Engineer: Which surface of the target does this nanobody cover? The target is a bacterial DUF86 domain-containing protein.

Its sequence is: MPPDRKDAARLWDMLDSARTILKYTSGYSYENFLADRKTRDAVERNLEIIGEAARCVSEQTRMLHPGIPWKSIIGLRNILTHDYGGISPEIVWSVVEMKLRPLIRELEGMGLEDHPQSK

The starting nanobody is: EVQLVESGGGVVQPGRSLRLSCAASGFSLSSNASHWVRQAPGKGLEWIGYITKGGSTKYNPSLKSLVTISRDDSTNTLYLQMNSLRAEDTAIYYCAKDHIYRDKSGRLVLEIYWGKGTLVTVSS

Structure prediction before any mutation:
């Protein structure tokens, strides 16, 4: 599939939501996370946003950026939106601890933030 | 106006090295990520690696020890160094470039520019 003109916006949504999760969980232990339902719900919502944006990124763009774990991101979103019973807080926390900073670095390396208009 | 032109392909013996070039015109390679991709006969596209705006590289794990990507901003040229070539490295090699900008409406847009490819044949 050729690249979709909306791919840049979708990539930016992934970056913004990943950063938001890190902001919400700053300074947390797993025990703090487990005890704080409001933060867990917000984190899960932002993971859904990341996954939906990732699902909509064109195949050509995904092929050129395989450092982003597209299948895992989309798969997590599917669990969060479709499976009765949800995902364990331990799995959500492991994503926060281990996956978001590498994702942010990949997205920042694409140069999404510093584009002058009409250049 | 905007062009990517690969060069340096040809017939090479197994075990040898080859450097491919991709010359860009009409835009700067340093503005966003640049990629190398190949397509072997009868196969799909295989991502080789990229170099980011800031010069960091990442490679397909299966090729990481065999390839190096670099960029010369003064000549606006992207390079692929390939070592210890094997028959299975026979392919058309393409460079590709992300182009990210804001349109007149302020919307963020991604376009990908592709070269026409250069053929590398590894045979004795």
């Amino acid at each position: 599939m050729p690249p979709d003109r909306k791919d840049a916006a979708r990539l930016w949504d992934m970056l913004d939501s990943a950063r938001t999760i890190l902001k919400y969980t700053s300074g947390y232990s797993y025990e703090n996370f487990l005890a704080d339902r409001k933060t867990r719900d917000a984190v899960e919502r932002n993971l859904e946003i990341i996954g939906e944006a990732a699902r909509c990124v064109s195949e050509q763009t995904r092929m050129l950026h395989p450092g982003i774990p597209w299948k895992s991101i989309i798969g997590l979103r599917n669990i969060l939106t479709h499976d009765y019973g949800g995902i364990s807080p331990e799995i959500v926390w492991s994503v926060v601890e281990m996956k978001l900073r590498p994702l942010i670095r990949e997205l920042e390396g694409m140069g999404l933030e510093d584009h002058p208009q009409s250049k | 106006e905007v062009q990517l032109v690969e060069s340096g392909g040809g017939v090479v013996q197994p075990g040898r090295s080859l450097r491919l070039s991709c010359a860009a015109s009409g835009f700067s390679l340093s503005s966003n990520a640049s990629h190398w991709v190949r397509q072997a006969p009868g196969k799909g596209l295989e991502w080789i690696g990229y170099i980011t705006k800031g010069g960091s590289t990442k490679y397909n794990p299966s090729l990481k020890s065999l390839v190096t990507i670099s960029r010369d901003d003064s000549t606006n040229t992207l390079y692929l160094q390939m070592n210890s070539l094997r028959a299975e490295d026979t392919a058309i090699y393409y460079c590709a470039k992300d182009h990210i900008y804001r349109d007149k409406s302020g919307r963020l847009v991604l376009e990908i520019y592709w070269g026409k490819g250069t053929l590398v044949t590894v045979s004795s």

Analyst: It covers the target's helix around Q60 to L64 and the following loop, a stretch from E106 to Q117, and a patch near the N terminus. Numbering runs sequentially along each chain, with no antibody scheme. Every structure and binding effect here is a model's presumably reasonable estimate, and none is measured.

Engineer: With the starting nanobody as the reference, what does L110T+I112T do?

Analyst: It is predicted to bind far worse. In the reference's CDR3, L110 rests against target A8 and T61, and I112 against target Q60, T61 and L64. The mutant cannot be placed reliably on the target. Threonine is smaller and more polar, so the pair probably gives up useful nonpolar contact.

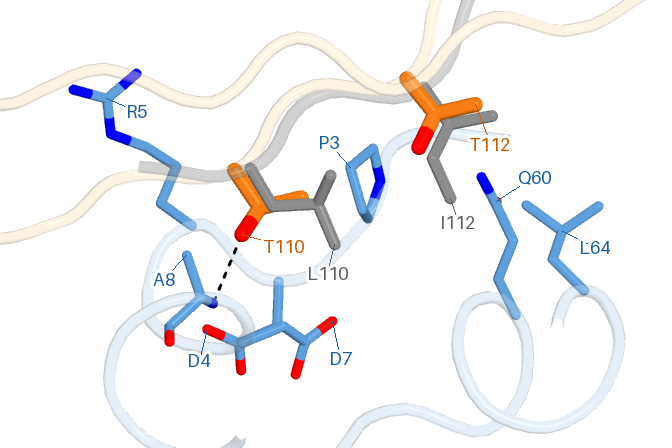
L110T+I112T near target A8, Q60 and L64, with old side chains gray, new ones orange and target residues blue. Only one of the repeated predictions is pictured each time, with dashes for its possible hydrogen bonds; only those that persist from model to model count as bonds in the text.

Engineer: What about I100L+Y101R, also in CDR3?

Analyst: Predicted binding is reduced. Binder I100 lies against target H115 and hydrogen bonds to it through its own backbone, while binder Y101 only grazes target R5 and H115. No dependable binding arrangement emerges for the mutant. Altered branching at 100 or a positive charge near target R5 could be responsible.

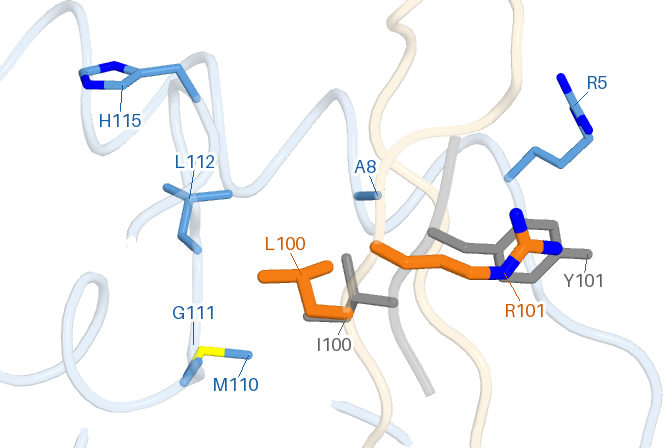
I100L+Y101R with target R5, M110, L112 and H115.

Engineer: How does N32G+T52N fare?

Analyst: It outperforms in silico and becomes the reference. In CDR1, glycine gives up the asparagine's hydrogen bonds to target H115 and the M110 backbone. In CDR2, however, N52 settles against target G109, which threonine only brushed. Binder K53 also meets G109, forming a backbone-to-backbone hydrogen bond, and binder I100 gains contact with target L112. The loops may sit closer this way, though neither mutation can be credited alone.

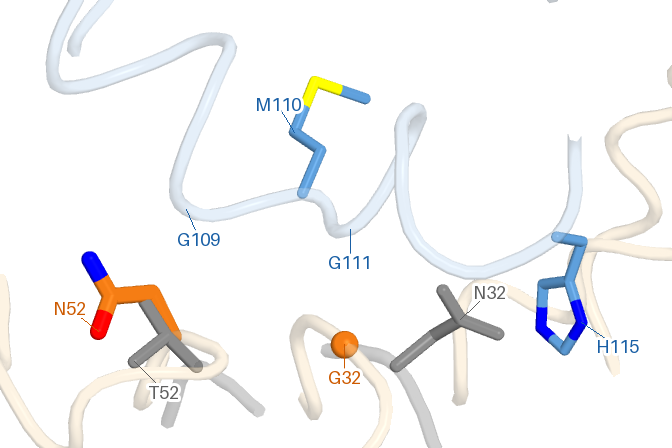
N32G+T52N with target G109, M110, G111 and H115.

Engineer: Building on that, what comes of H35V+R102S?

Analyst: A predicted loss. H35 in CDR1 touches target L64 and H65 and hydrogen bonds to the L64 backbone. Valine, whose side chain cannot make that bond, keeps only the L64 contact. In CDR3, serine hardly reaches target H115, where arginine rested. Binder A96 gains target L64, but binder L45 loses target M63. Either shortened side chain could account for the cost.

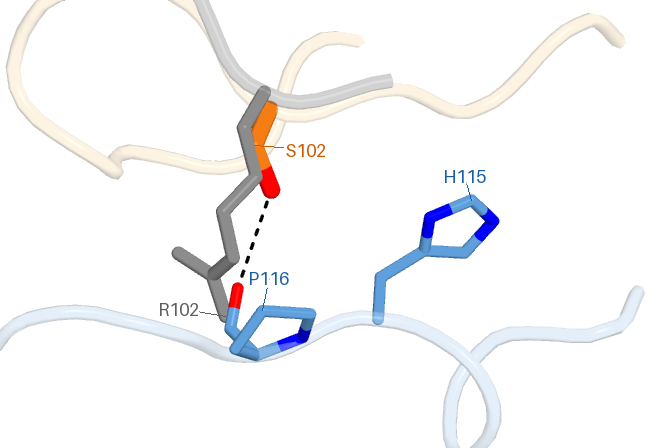
R102S beside target H115 and P116.

Engineer: And N52L+L108Y?

Analyst: That mutant is predicted to bind worse. Leucine at 52 keeps contact with target G109 and adds E106. In CDR3, L108 sat against target A8 and H115, whereas tyrosine merely skims R5 and A8. The ring may fit poorly there, although losing the polar amide at 52 could also matter.

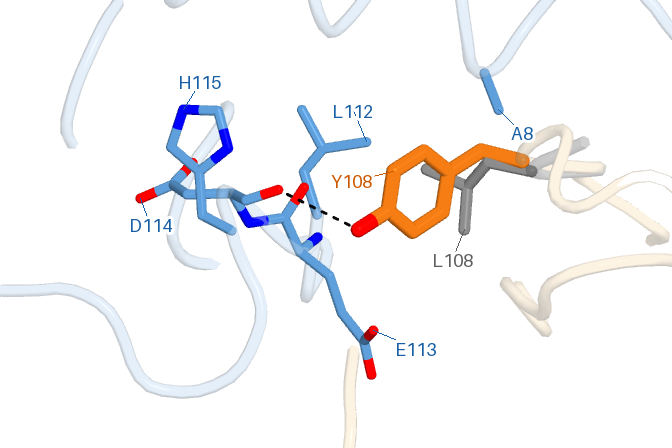
L108Y with target A8, L112 and H115.

Engineer: What happens with G32T+E111M?

Analyst: It underperforms in silico. Threonine at 32 finds no lasting partner, while methionine in CDR3 extends the glutamate's contact with target P3 to M1 and P2. Despite further nonpolar contacts elsewhere, binder W47 and Y50 lose their hydrogen bonds to the target's L64 backbone and E106, respectively, and binder H35 leaves target H65. Contact at the target's tip seems a poor exchange for these.

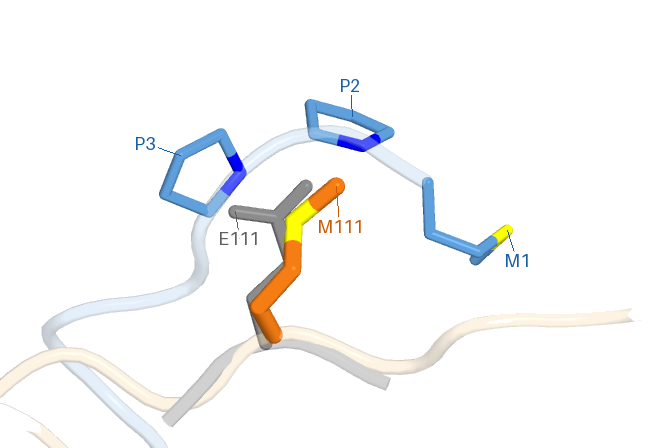
E111M beside target M1, P2 and P3.

Engineer: How about G32N+D98E?

Analyst: Predicted binding is essentially unchanged, so the reference stays. The restored asparagine only brushes target M110. In CDR3, glutamate keeps the aspartate's hydrogen bond to target H65 and, being longer, also leans against it. Gains elsewhere, including a hydrogen bond from binder W114 to target Q60, may offset losses such as binder Y50's bond to target E106 and binder N52's contact with target G109.

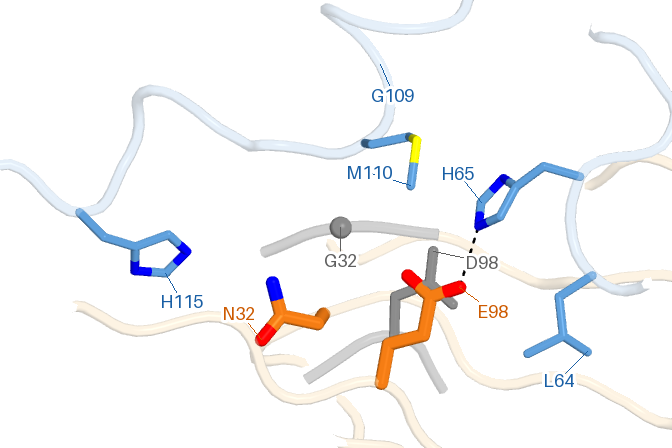
G32N+D98E with target L64, H65, G109 and M110.

Engineer: What does S31T+N52T give?

Analyst: Reduced predicted binding. Position 31 in CDR1 makes only glancing contacts before and after. Threonine at 52 still meets target G109, but neighbouring binder K53 no longer nestles against it. Asparagine may support that part of CDR2 better, though the accompanying mutation leaves this uncertain.

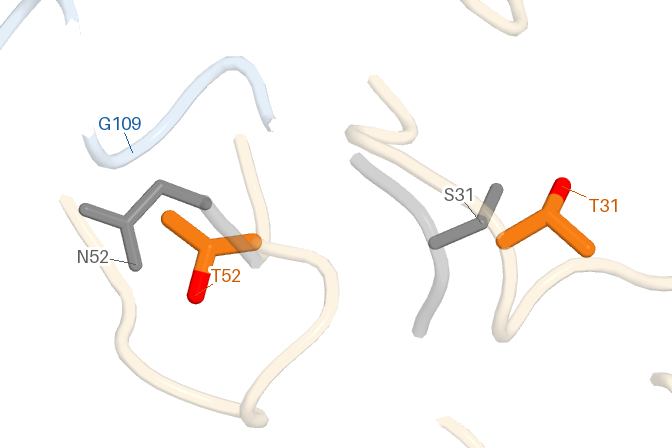
S31T+N52T with target G109.

Engineer: And S31A+I100T?

Analyst: This pair is predicted to bind worse. Alanine at 31 has no stable contact. Threonine at 100 keeps the backbone hydrogen bond to target H115 and adds bonds to H115 and the G111 backbone, but loses isoleucine's snug fit against target L112 and H115. New hydrogen bonds must repay the cost of taking polar groups out of water, and these may not replace the nonpolar contact.

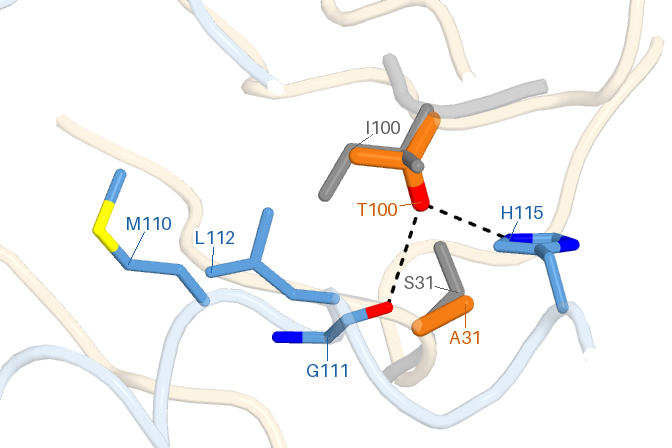
S31A+I100T with target G111, L112 and H115.

Engineer: What is the result for H35L+Y101W?

Analyst: A large predicted loss, with no trustworthy placement of the mutant. Leucine cannot reproduce histidine's hydrogen bond to the target's L64 backbone, and tryptophan adds bulk where tyrosine only grazed target P3. Together with the valine mutant, this suggests that binder H35 matters, although neither mutant isolates it.

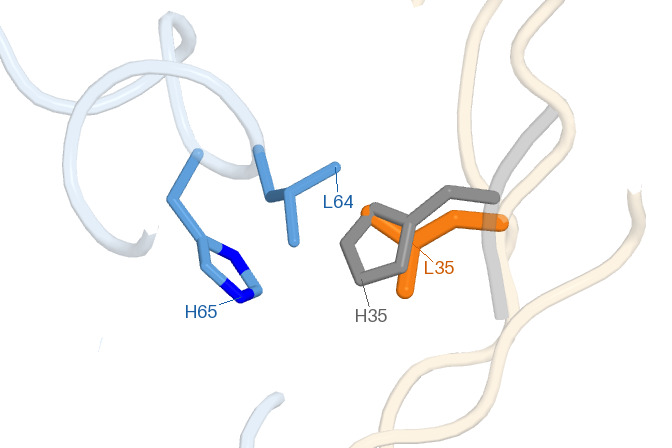
H35L beside target L64 and H65.

Engineer: How does H35Y+K58R compare with the reference?

Analyst: It is predicted to bind far worse. Tyrosine still touches target L64 and H65, but its hydrogen bond goes to H65 instead of the L64 backbone. In CDR2, arginine retains lysine's salt bridge to target E106 while shifting to lie against G67. Binder L45 also loses target M63. The larger ring at 35 may push this face out of position.

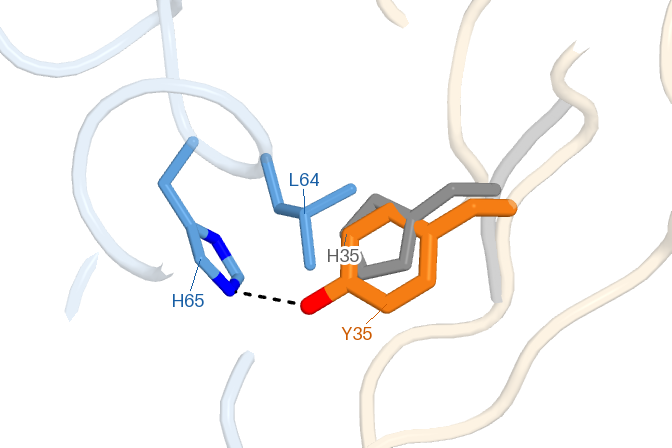
H35Y beside target L64 and H65.

Engineer: What about D98T+H99L?

Analyst: Predicted binding stays about level, and neither mutation is kept. Threonine preserves the hydrogen bond to target H65, suggesting that this bond needs no negative charge. Position 99 in CDR3 has no persistent target contact as either histidine or leucine.

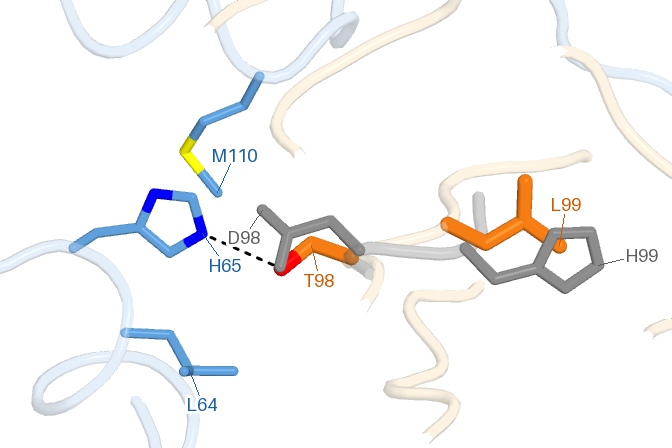
D98T+H99L with target L64, H65 and M110.

Engineer: And K58N+L110F?

Analyst: The mutant underperforms in silico. Where leucine at 110 touched target A8, phenylalanine also reaches D7, L11, T61 and M110. The short, neutral asparagine at 58, though, loses the salt bridge to target E106. That loss may outweigh the broader contact, or the ring itself may crowd the site.

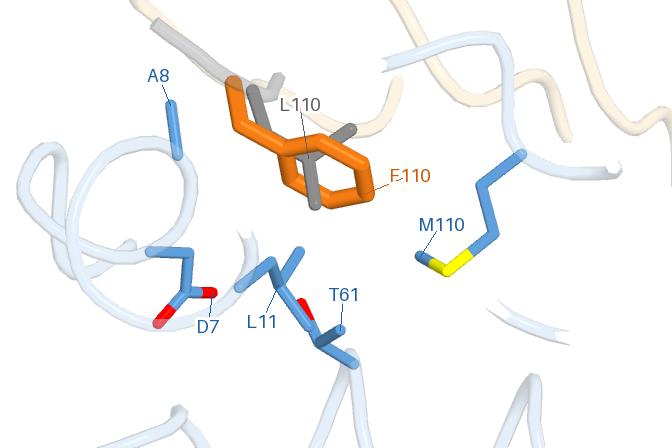
L110F among target D7, A8, L11, T61 and M110.

Engineer: What follows from I100Q+I112Y?

Analyst: Predicted binding is reduced. Glutamine stays against target L112 and bonds to the M110 backbone, but loses both interactions with H115. Tyrosine keeps target Q60 and L64 and adds contact and a hydrogen bond with T61. Binder K53 loses its fit against target G109 and a salt bridge to D114. Again, a polar side chain at 100 may be a liability.

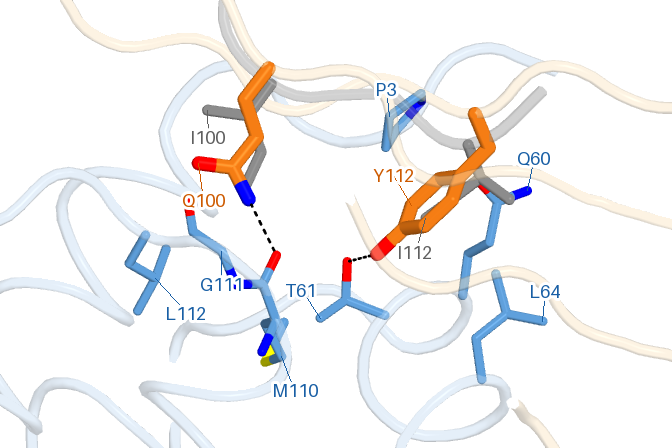
I100Q+I112Y with target Q60, T61, L64, M110 and L112.

Engineer: How does D98E+R102Y fare?

Analyst: Predicted binding is improved, making this the reference. Glutamate keeps the hydrogen bond to target H65 and also lies along L64 and H65. Tyrosine contacts target H115 as arginine did, and its ring may suit histidine better. Binder Y50 and L108 gain contact with target E106 and Q117, respectively, while binder K58 loosens against E106 and W114 leaves target L64. D98E was neutral alongside G32N, so its own contribution remains unclear.

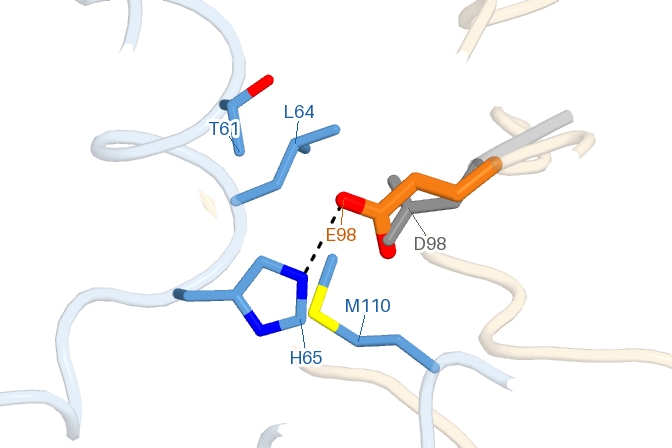
D98E with target T61, L64, H65 and M110.

Engineer: From there, what does G32D+E98T do?

Analyst: It underperforms by a wide margin in silico. Aspartate at 32 finds no steady partner, and threonine at 98 loses the hydrogen bond to target H65, scarcely reaching it or L64. Binder Y102 gains a bond to the target's Q117 backbone, but binder Y50 and N52 lose target E106 and G109. Threonine was tolerated at 98 earlier, so the aspartate or the changed surroundings may be involved.

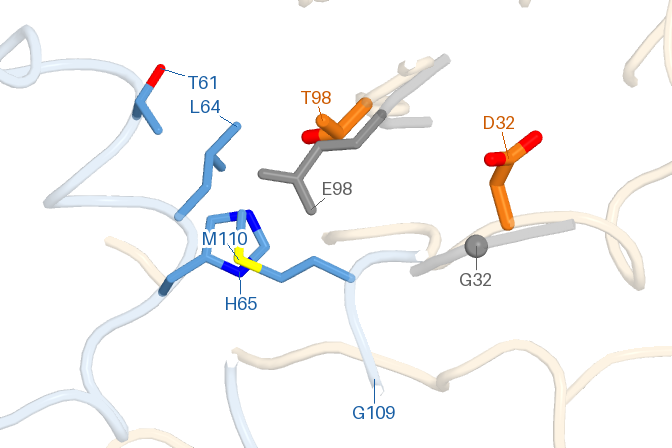
G32D+E98T with target L64, H65, G109 and M110.

Engineer: Which design comes out best overall?

Analyst: The one carrying N32G+T52N+D98E+R102Y. It is predicted to bind far better than the starting nanobody, with moderate confidence in the modelled interface.

Its sequence is: EVQLVESGGGVVQPGRSLRLSCAASGFSLSSGASHWVRQAPGKGLEWIGYINKGGSTKYNPSLKSLVTISRDDSTNTLYLQMNSLRAEDTAIYYCAKEHIYYDKSGRLVLEIYWGKGTLVTVSS

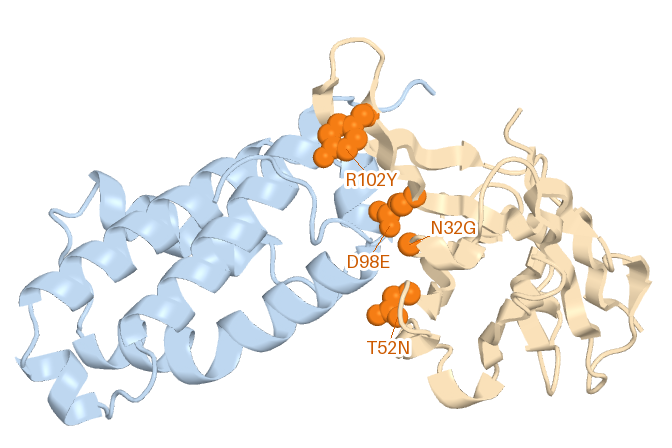
The whole final complex, with the target pale blue, the binder pale orange and side chains that differ from the start as orange spheres.

Engineer: So what does this target want from a binder?

Analyst: Because the mutations come in pairs, preferences at single positions are inferences. Around target L64 and H65, the predictions favor binder H35 and W47 bonding to the L64 backbone, and a hydrogen-bonding side chain at 98, glutamate in the best design. Framework residues L45 and W114 cover target M63.

At target E106, they favor a hydrogen bond from binder Y50 and a positive charge from K58. Near target G109, they favor glycine at binder 32 with asparagine at 52. In CDR3, they favor aliphatic side chains at 100, 108, 110 and 112, with tyrosine at 102 against target H115.

They argue against replacing binder H35, removing the charge at 58, putting threonine or aspartate at 32, or making those aliphatic positions polar or aromatic. Extra contacts often bring no predicted gain when established ones are lost in return.